# Fitting a nanobody to an exonuclease domain

The surface this nanobody covers is a stretch of β-strands, bordered by helices and loops, on an exonuclease domain-containing protein from the Chryseobacterium group. All structures and effects described here are computational predictions of the interface, not measurements.

Target sequence: MDFCAIDFETATHERHSACELGICVVENSQIVSTKTWLIKPPSFPYFNQRNIDVHGILPNDVKDAPTFDEIWYEVQEMMYGNLMIAHNASFDAGVLRSCLDYYGMFKPNLNYLCSIQVAKNPGIIFLNMV

Starting nanobody: QVQLVESGGGLVQAGGSLRLSCAASGIIIFFFMMAWYRQDPGKQRALVARITSSEITKYDDSVKGRFTISRDNAKNTVHLQMNSLKPEDTAVYYCNANKKKDDEDYWGQGTQVTVSS

In silico complex, binder last:
């Protein structure tokens, strides 16, 4: 089973406030690639403390990080158009869409599976993701 | 089912080193905040070191400069390199994987570290 899983962390309650993106590419039930980006959110330097408590990313950690528009084409290339794309529920899809809207970027059509359901059944994550 | 299995603990003389390892199955640690905690008798577990997906680290002040947390996402393992060990480092050490956004919090069984004077 081949898929691409993504996960966002956000700096504030705003959906376009992405401050980290992780991508994991799985081929034949094996992790073949991982990459993270720290992202400078539009709210920089402001972060909600509640969000910091969840993910541990501070404003100083992203002070020199690229903005979402600066990483998007590398991210899209890594998603690779022929791979099944799976991510954490509608939250991650909403963050992605909001970031693309914020920077006025074209939104590709992506097919999603909710990786939260797969994480709760870990023996299945590498065998039956369609 | 999720399992975190610690190894590398044991008895060591003060000034020595140990390398703790945590092998994970049933989760992809890449998406988790990974951590090492310690527990002294009668006390709550206390954070020793943690590392995010982007390798942002945090250490308890008592171990800064002596301990190093690292992750190997390809092998699905996390490590704690413990240098310049002191008798007060004696404790049970636990591996933790946490993804608070999804209410996921997993713990290993612990490994004993004993540092003799």
């Amino acid at each position: 089973m081949d898929f691409c899983a993504i996960d966002f962390e956000t700096a504030t309650h705003e959906r376009h406030s992405a401050c980290e993106l992780g991508i994991c590419v799985v081929e034949n039930s094996q992790i073949v690639s991982t990459k993270t980006w720290l992202i400078k959110p539009p709210s920089f330097p402001y972060f909600n403390q509640r969000n910091i408590d969840v993910h541990g990313i501070l404003p100083n950690d992203v002070k020199d990080a690229p903005t979402f528009d600066e990483i998007w084409y590398e991210v899209q290339e890594m998603m690779y158009g022929n791979l099944m794309i799976a991510h954490n529920a509608s939250f991650d899809a909403g963050v992605l869409r909001s970031c693309l809207d914020y920077y006025g970027m074209f939104k590709p059509n992506l097919n999603y599976l909710c990786s939260i359901q797969v994480a709760k059944n870990p023996g299945i994550i590498f065998l039956n993701m369609v | 089912q999720v399992q975190l299995v610690e190894s590398g603990g044991g008895l060591v003389q003060a000034g020595g080193s140990l390398r703790l390892s945590c092998a994970a199955s049933g989760i992809i640690i890449f998406f988790f905040m990974m951590a090492w905690y310690r527990q002294d008798p009668g006390k709550q577990r206390a954070l020793v070191a943690r590392i995010t997906s982007s390798e942002i680290t945090k250490y308890d002040d008592s171990v800064k400069g002596r301990f190093t947390i690292s992750r190997d996402n390809a092998k699905n393992t996390v490590h704690l390199q413990m240098n310049s060990l002191k008798p007060e480092d004696t404790a049970v050490y636990y591996c933790n994987a946490n993804k608070k956004k999804d209410d996921e919090d997993y713990w290993g069984q612990g490994t004993q570290v004993t540092v003799s004077s």

Residues are numbered sequentially along each chain, not by an antibody scheme. Every substitution is in the binder, and each design is compared with the baseline, the best design so far.

## G26R and F31Y

In CDR1, G26 has no steady contact, while F31 rests on target A5, I6, D7 and C24. What do arginine and tyrosine do here?

The design ranks worse. R26 finds no lasting partner, and Y31 hydrogen-bonds to the backbone of target A5 but leaves I6. The hydroxyl may disturb a close fit, though either substitution could be responsible.

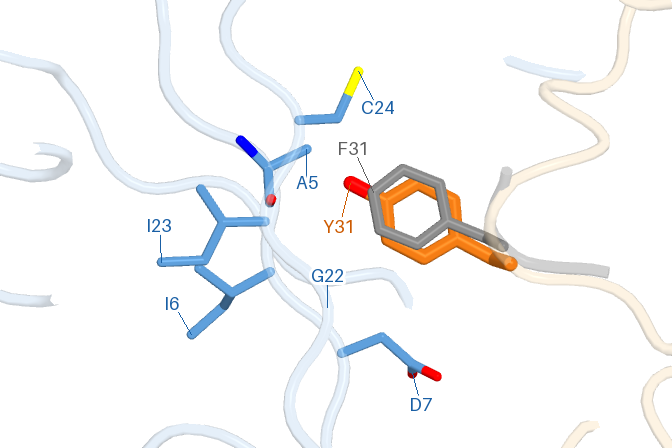
F31Y beside target A5, I6, D7 and C24, with the old side chain gray, the new one orange and target residues blue. Throughout, dashed lines are the polar contacts of just the one model drawn; the text goes by what most predictions agree on, which may be fewer bonds.

## G26Y, F30Y, F31V and D102E

F30 lies across target G22 to C24 and T34 to T36, next to F31. G26 is free, and D102 in CDR3 grazes target N88. How does changing all four fare?

It ranks far worse, and no reliable pose emerges. Shrinking F31 to valine plausibly removes useful packing, but its share cannot be separated.

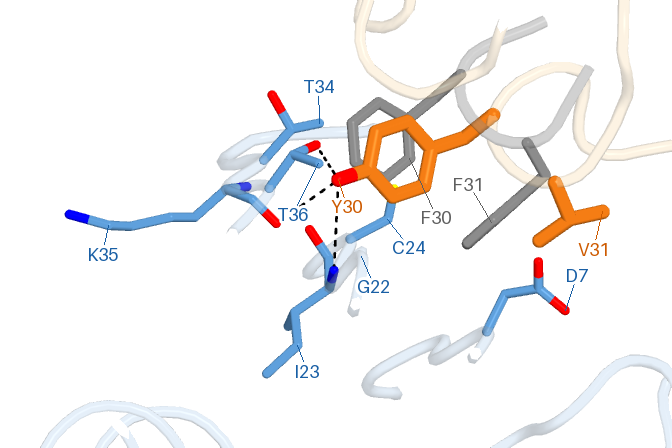
F30Y and F31V with target D7, G22, C24 and T36.

## I28W

I28 in CDR1 sits against target C24 and I31. Does a much larger side chain change anything?

The ranking is essentially unchanged, so isoleucine stays. W28 reaches target F3, V26, I31 and V118 and forms a backbone hydrogen bond with A119. There seems to be room, but these contacts bring no evident gain.

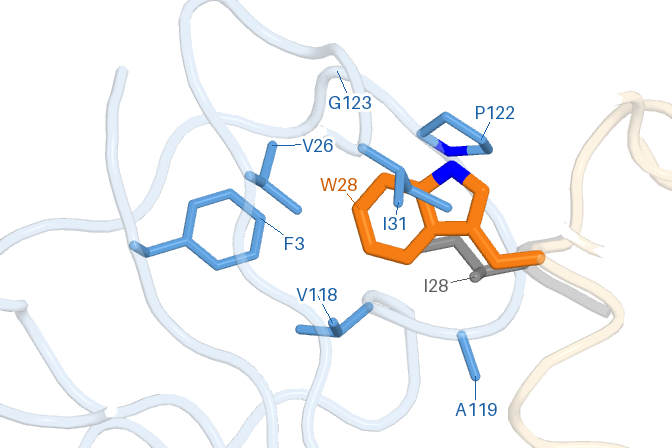
I28W among target F3, V26, I31, V118 and A119.

## I28F, M33R, K99R and D102V

Besides I28 and the lightly engaged D102, this design alters M33, which leans on target H55, and K99, which forms a salt bridge with target D7. What follows?

A weaker binder is expected. The pose is too uncertain for contacts to explain why.

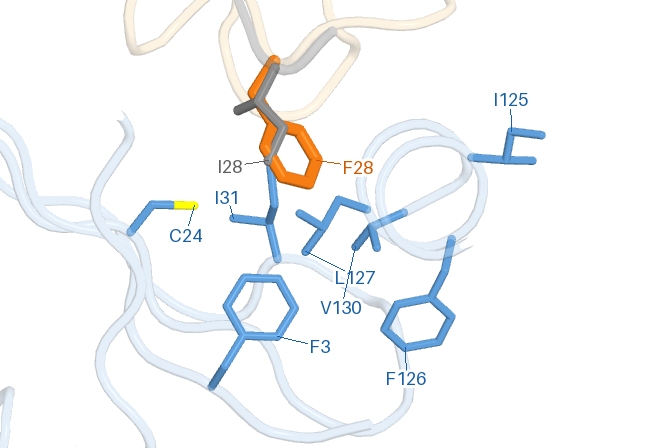
I28F near target F3, C24 and I31.

## G26I, F30Y, T52R and S54G

G26 and the broadly packed F30 change along with two CDR2 residues. T52 brushes target H55, while S54 hydrogen-bonds to target E20 and touches L38. Where does this combination land?

It comes out about level, and the baseline stands. In a shifted pose, R52 forms a salt bridge with target E20 and Y30 hydrogen-bonds to T36. However, I26 and G54 make no steady contact, and binder M33 and I56 lose packing. Gains and losses may cancel.

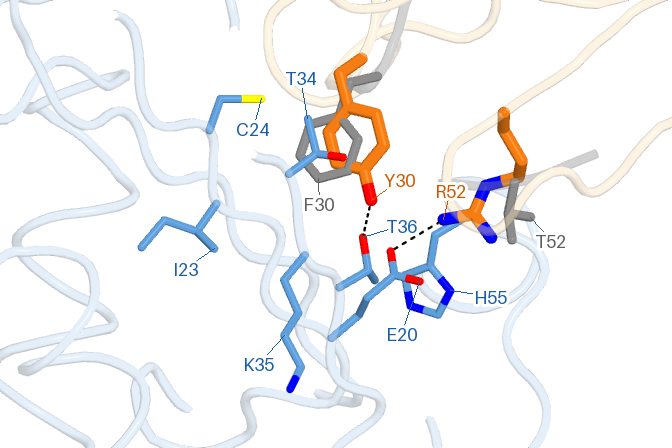
F30Y and T52R with target E20, C24, T34, T36 and H55.

## T52P and S53T

Both CDR2 residues make only glancing contact, T52 with target H55 and S53 with target E20 and T36. What do proline and threonine bring?

The modelled interaction gets weaker. Neither holds a contact, and as the pose shifts, binder F30 leaves target I23, C24 and T36. These more restrictive residues may reshape the loop.

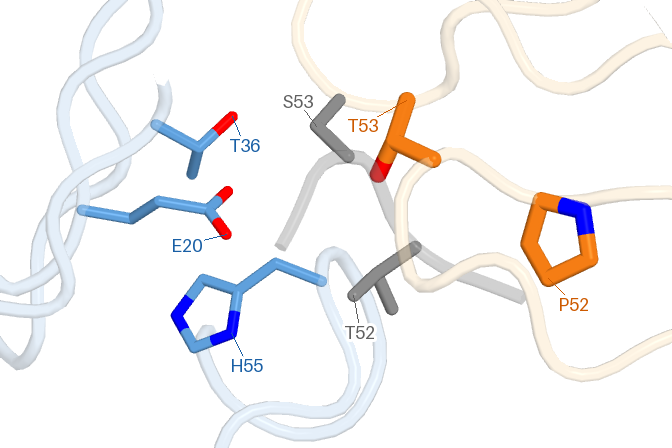
T52P and S53T near target E20, T36 and H55.

## F30W, M33Y, I56H and E104Y

F30 covers the target's strands, M33 meets target H55, and I56 in CDR2 nestles against target L38, I57 and D61. E104 in CDR3 has no steady partner. How do these substitutions compare?

The design ranks worse, with no dependable pose. Three packing residues change shape together, so no single cause stands out.

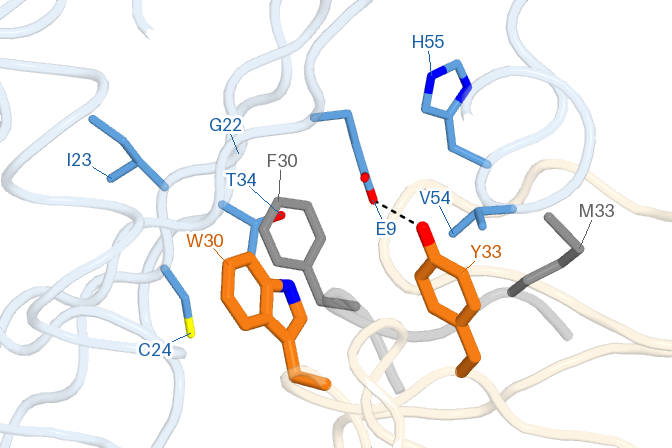
F30W and M33Y with target G22, C24, T34 and H55.

## S53F

S53 only skims target E20 and T36. What happens with phenylalanine in its place?

The result is expected to be a weaker binder, although F53 packs against target E9, E20, G22 and T36. A nonpolar ring probably screens those carboxylates from water without offering them a polar partner.

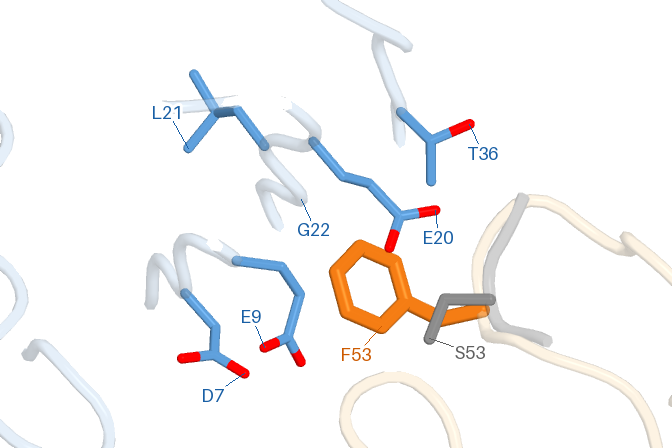
S53F among target E9, E20, G22 and T36.

## I28D

I28 contacts target C24 and I31. What is the effect of aspartate?

The modelled interaction weakens. D28 hardly reaches either residue, and a charge likely suits this nonpolar patch poorly. Binder S53 gains a hydrogen bond to target E20, but S54 loses its backbone bond there and F30 leaves target K35.

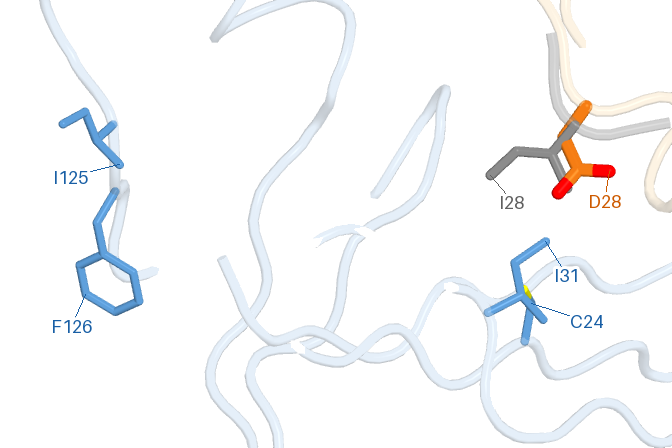
I28D beside target C24 and I31.

## G26V, F30L, F31Y and S54I

This design changes the unengaged G26, both phenylalanines on the target's strands, and S54, which bonds to target E20. How does it rank?

Far worse, and its placement is uncertain. Leucine offers less flat surface and isoleucine lacks serine's hydroxyl, so several interactions may suffer at once.

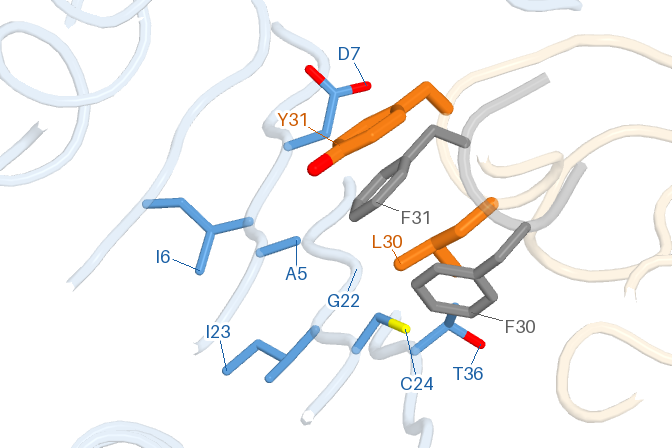
F30L and F31Y with target A5, D7, C24 and T36.

## F31Y

F31 packs against target A5, I6, D7 and C24. What does tyrosine do on its own?

It ranks worse. Y31 again hydrogen-bonds to the backbone of target A5, but stops packing on A5 and I6. The bond apparently does not repay the lost fit, which could also explain the G26R and F31Y result.

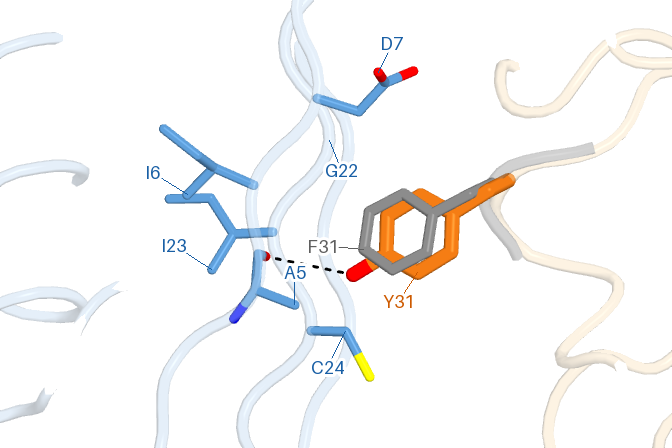
F31Y near target A5, I6, D7 and C24.

## I56F

I56 lies against target L38, I57 and D61. How does an aromatic ring compare?

The design is expected to bind more weakly. No trustworthy pose is found, so a poor fit for the larger ring is only a guess.

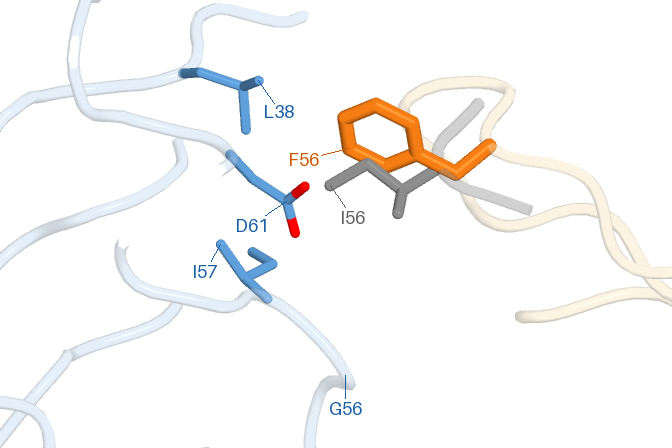
I56F beside target L38, I57 and D61.

## K99R

K99 in CDR3 pairs with target D7. Does it matter which residue supplies the positive charge?

The modelled interaction gets stronger, and K99R joins the baseline. R99 keeps the salt bridge, while binder S54 gains a hydrogen bond to target T36 and binder K100 gains one to the backbone of target D53. Binder K101 stops packing on target F91. Arginine's longer reach may let the loops settle more favorably. The earlier combination containing K99R probably suffered from its other substitutions.

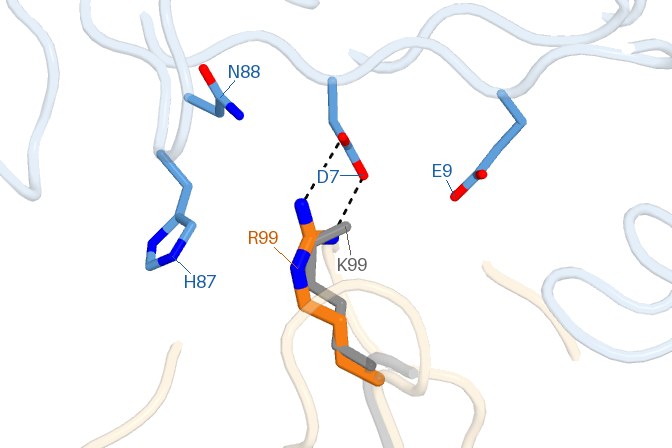
K99R with target D7, E9, H87 and N88.

## I28A and S53R

In this baseline, I28 packs only on target I31, and S53 still skims target E20 and T36. What do alanine and arginine do together?

The design ranks better, and both are carried forward. R53 forms salt bridges with target D7 and E20, hydrogen-bonds to the D7 backbone and packs on G22 and T36. A28 makes little contact, and the pose shifts, taking binder F30 and S54 off target T36. Charge pairing, which phenylalanine could not offer, is the likely benefit, though S53R is not tested alone.

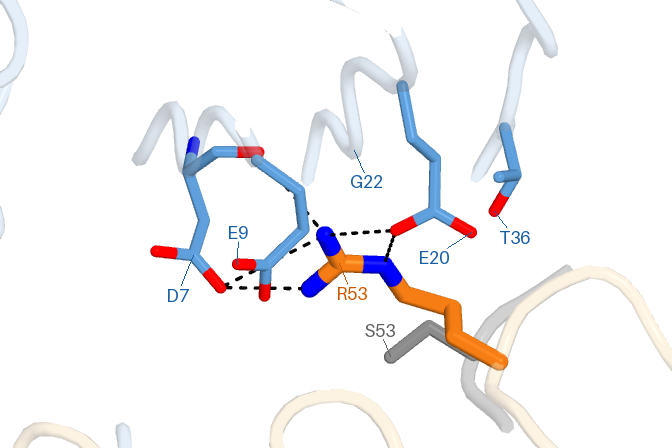
S53R among target D7, E9, E20, G22 and T36.

## A28W, M33I, D102Y and D105N

A28 grazes target I31 and I124, M33 rests on target H55, D102 brushes target H87 and P122, and D105 in CDR3 has no steady contact. What comes of replacing them?

A stronger binder is expected, and all four enter the baseline. W28 packs on target F3, V26, I31, M129 and V130, and Y102 on H87 and N88. I33 keeps the H55 contact, while N105 stays free. The pose shifts, and R99 trades its bridge to target D7 for a hydrogen bond to the V130 backbone.

Broader packing may help, as may removing negative charges from a binder facing an acidic site. Tryptophan at 28 was neutral earlier, so it cannot simply take the credit.

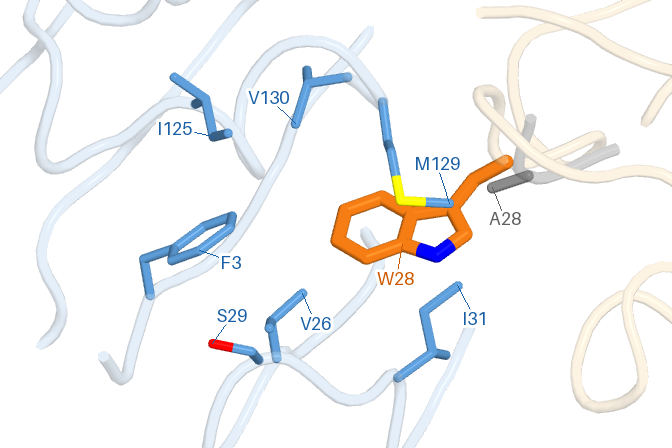
A28W among target F3, V26, I31, M129 and V130.

## K101I

K101 in CDR3 forms salt bridges with target D7 and E9 and hydrogen-bonds to the F8 backbone. What happens with isoleucine?

The modelled interaction gets much weaker. I101 merely brushes target V54, and the pose shifts, pulling binder W28 off target M129 and V130 and binder F31 off A5. The lysine's charge appears to anchor more than its own loop.

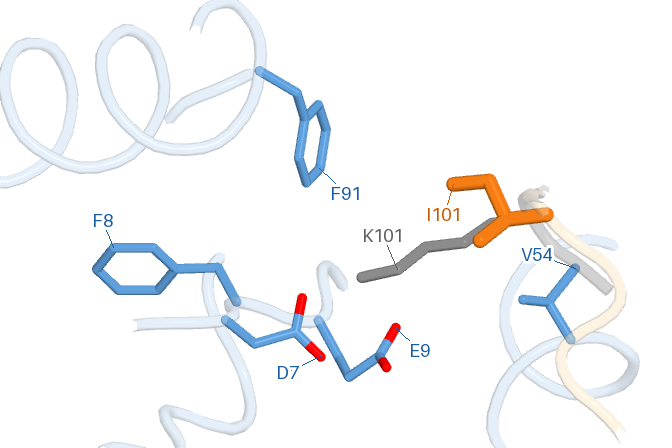
K101I near target D7, F8, E9 and V54.

## What this target wants from a binder

The best design carries I28W, M33I, S53R, K99R, D102Y and D105N. It ranks far better than the start, and its interface is predicted with confidence.

Final nanobody: QVQLVESGGGLVQAGGSLRLSCAASGIWIFFFIMAWYRQDPGKQRALVARITRSEITKYDDSVKGRFTISRDNAKNTVHLQMNSLKPEDTAVYYCNANRKKYDENYWGQGTQVTVSS

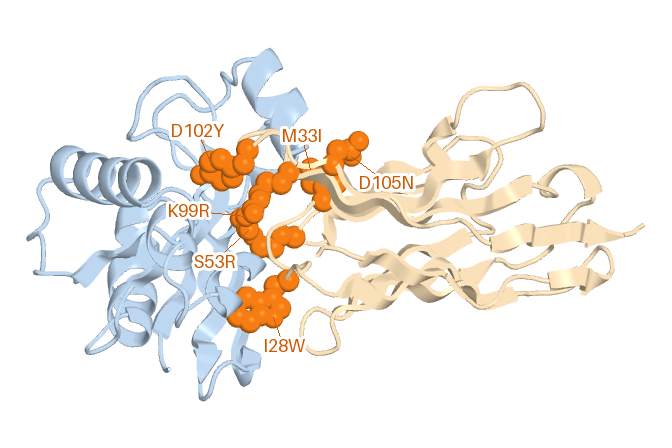
The final complex, with the target pale blue, the binder pale orange and side chains that differ from the start as orange spheres.

The predictions favor positive charge facing target D7, E9 and E20. Binder K101 has the clearest support, and R53 bridges to the same acidic cluster. Arginine is preferred to lysine at 99, where it ends up hydrogen-bonding to target H87 and V130.

On the strands, the predictions favor keeping binder F30 and F31 over target C24 and its neighbors. Binder S54 supplies hydrogen bonds to target E20, and I56 packs against L38. Binder W28, I33 and Y102 add or preserve packing, though their individual value is unresolved.

The substitutions to avoid, on these predictions, are nonpolar residues in the acidic cluster (S53F, K101I), aspartate at 28, tyrosine at 31 and phenylalanine at 56. Extra contacts appear useful only when their chemistry matches the surface they cover.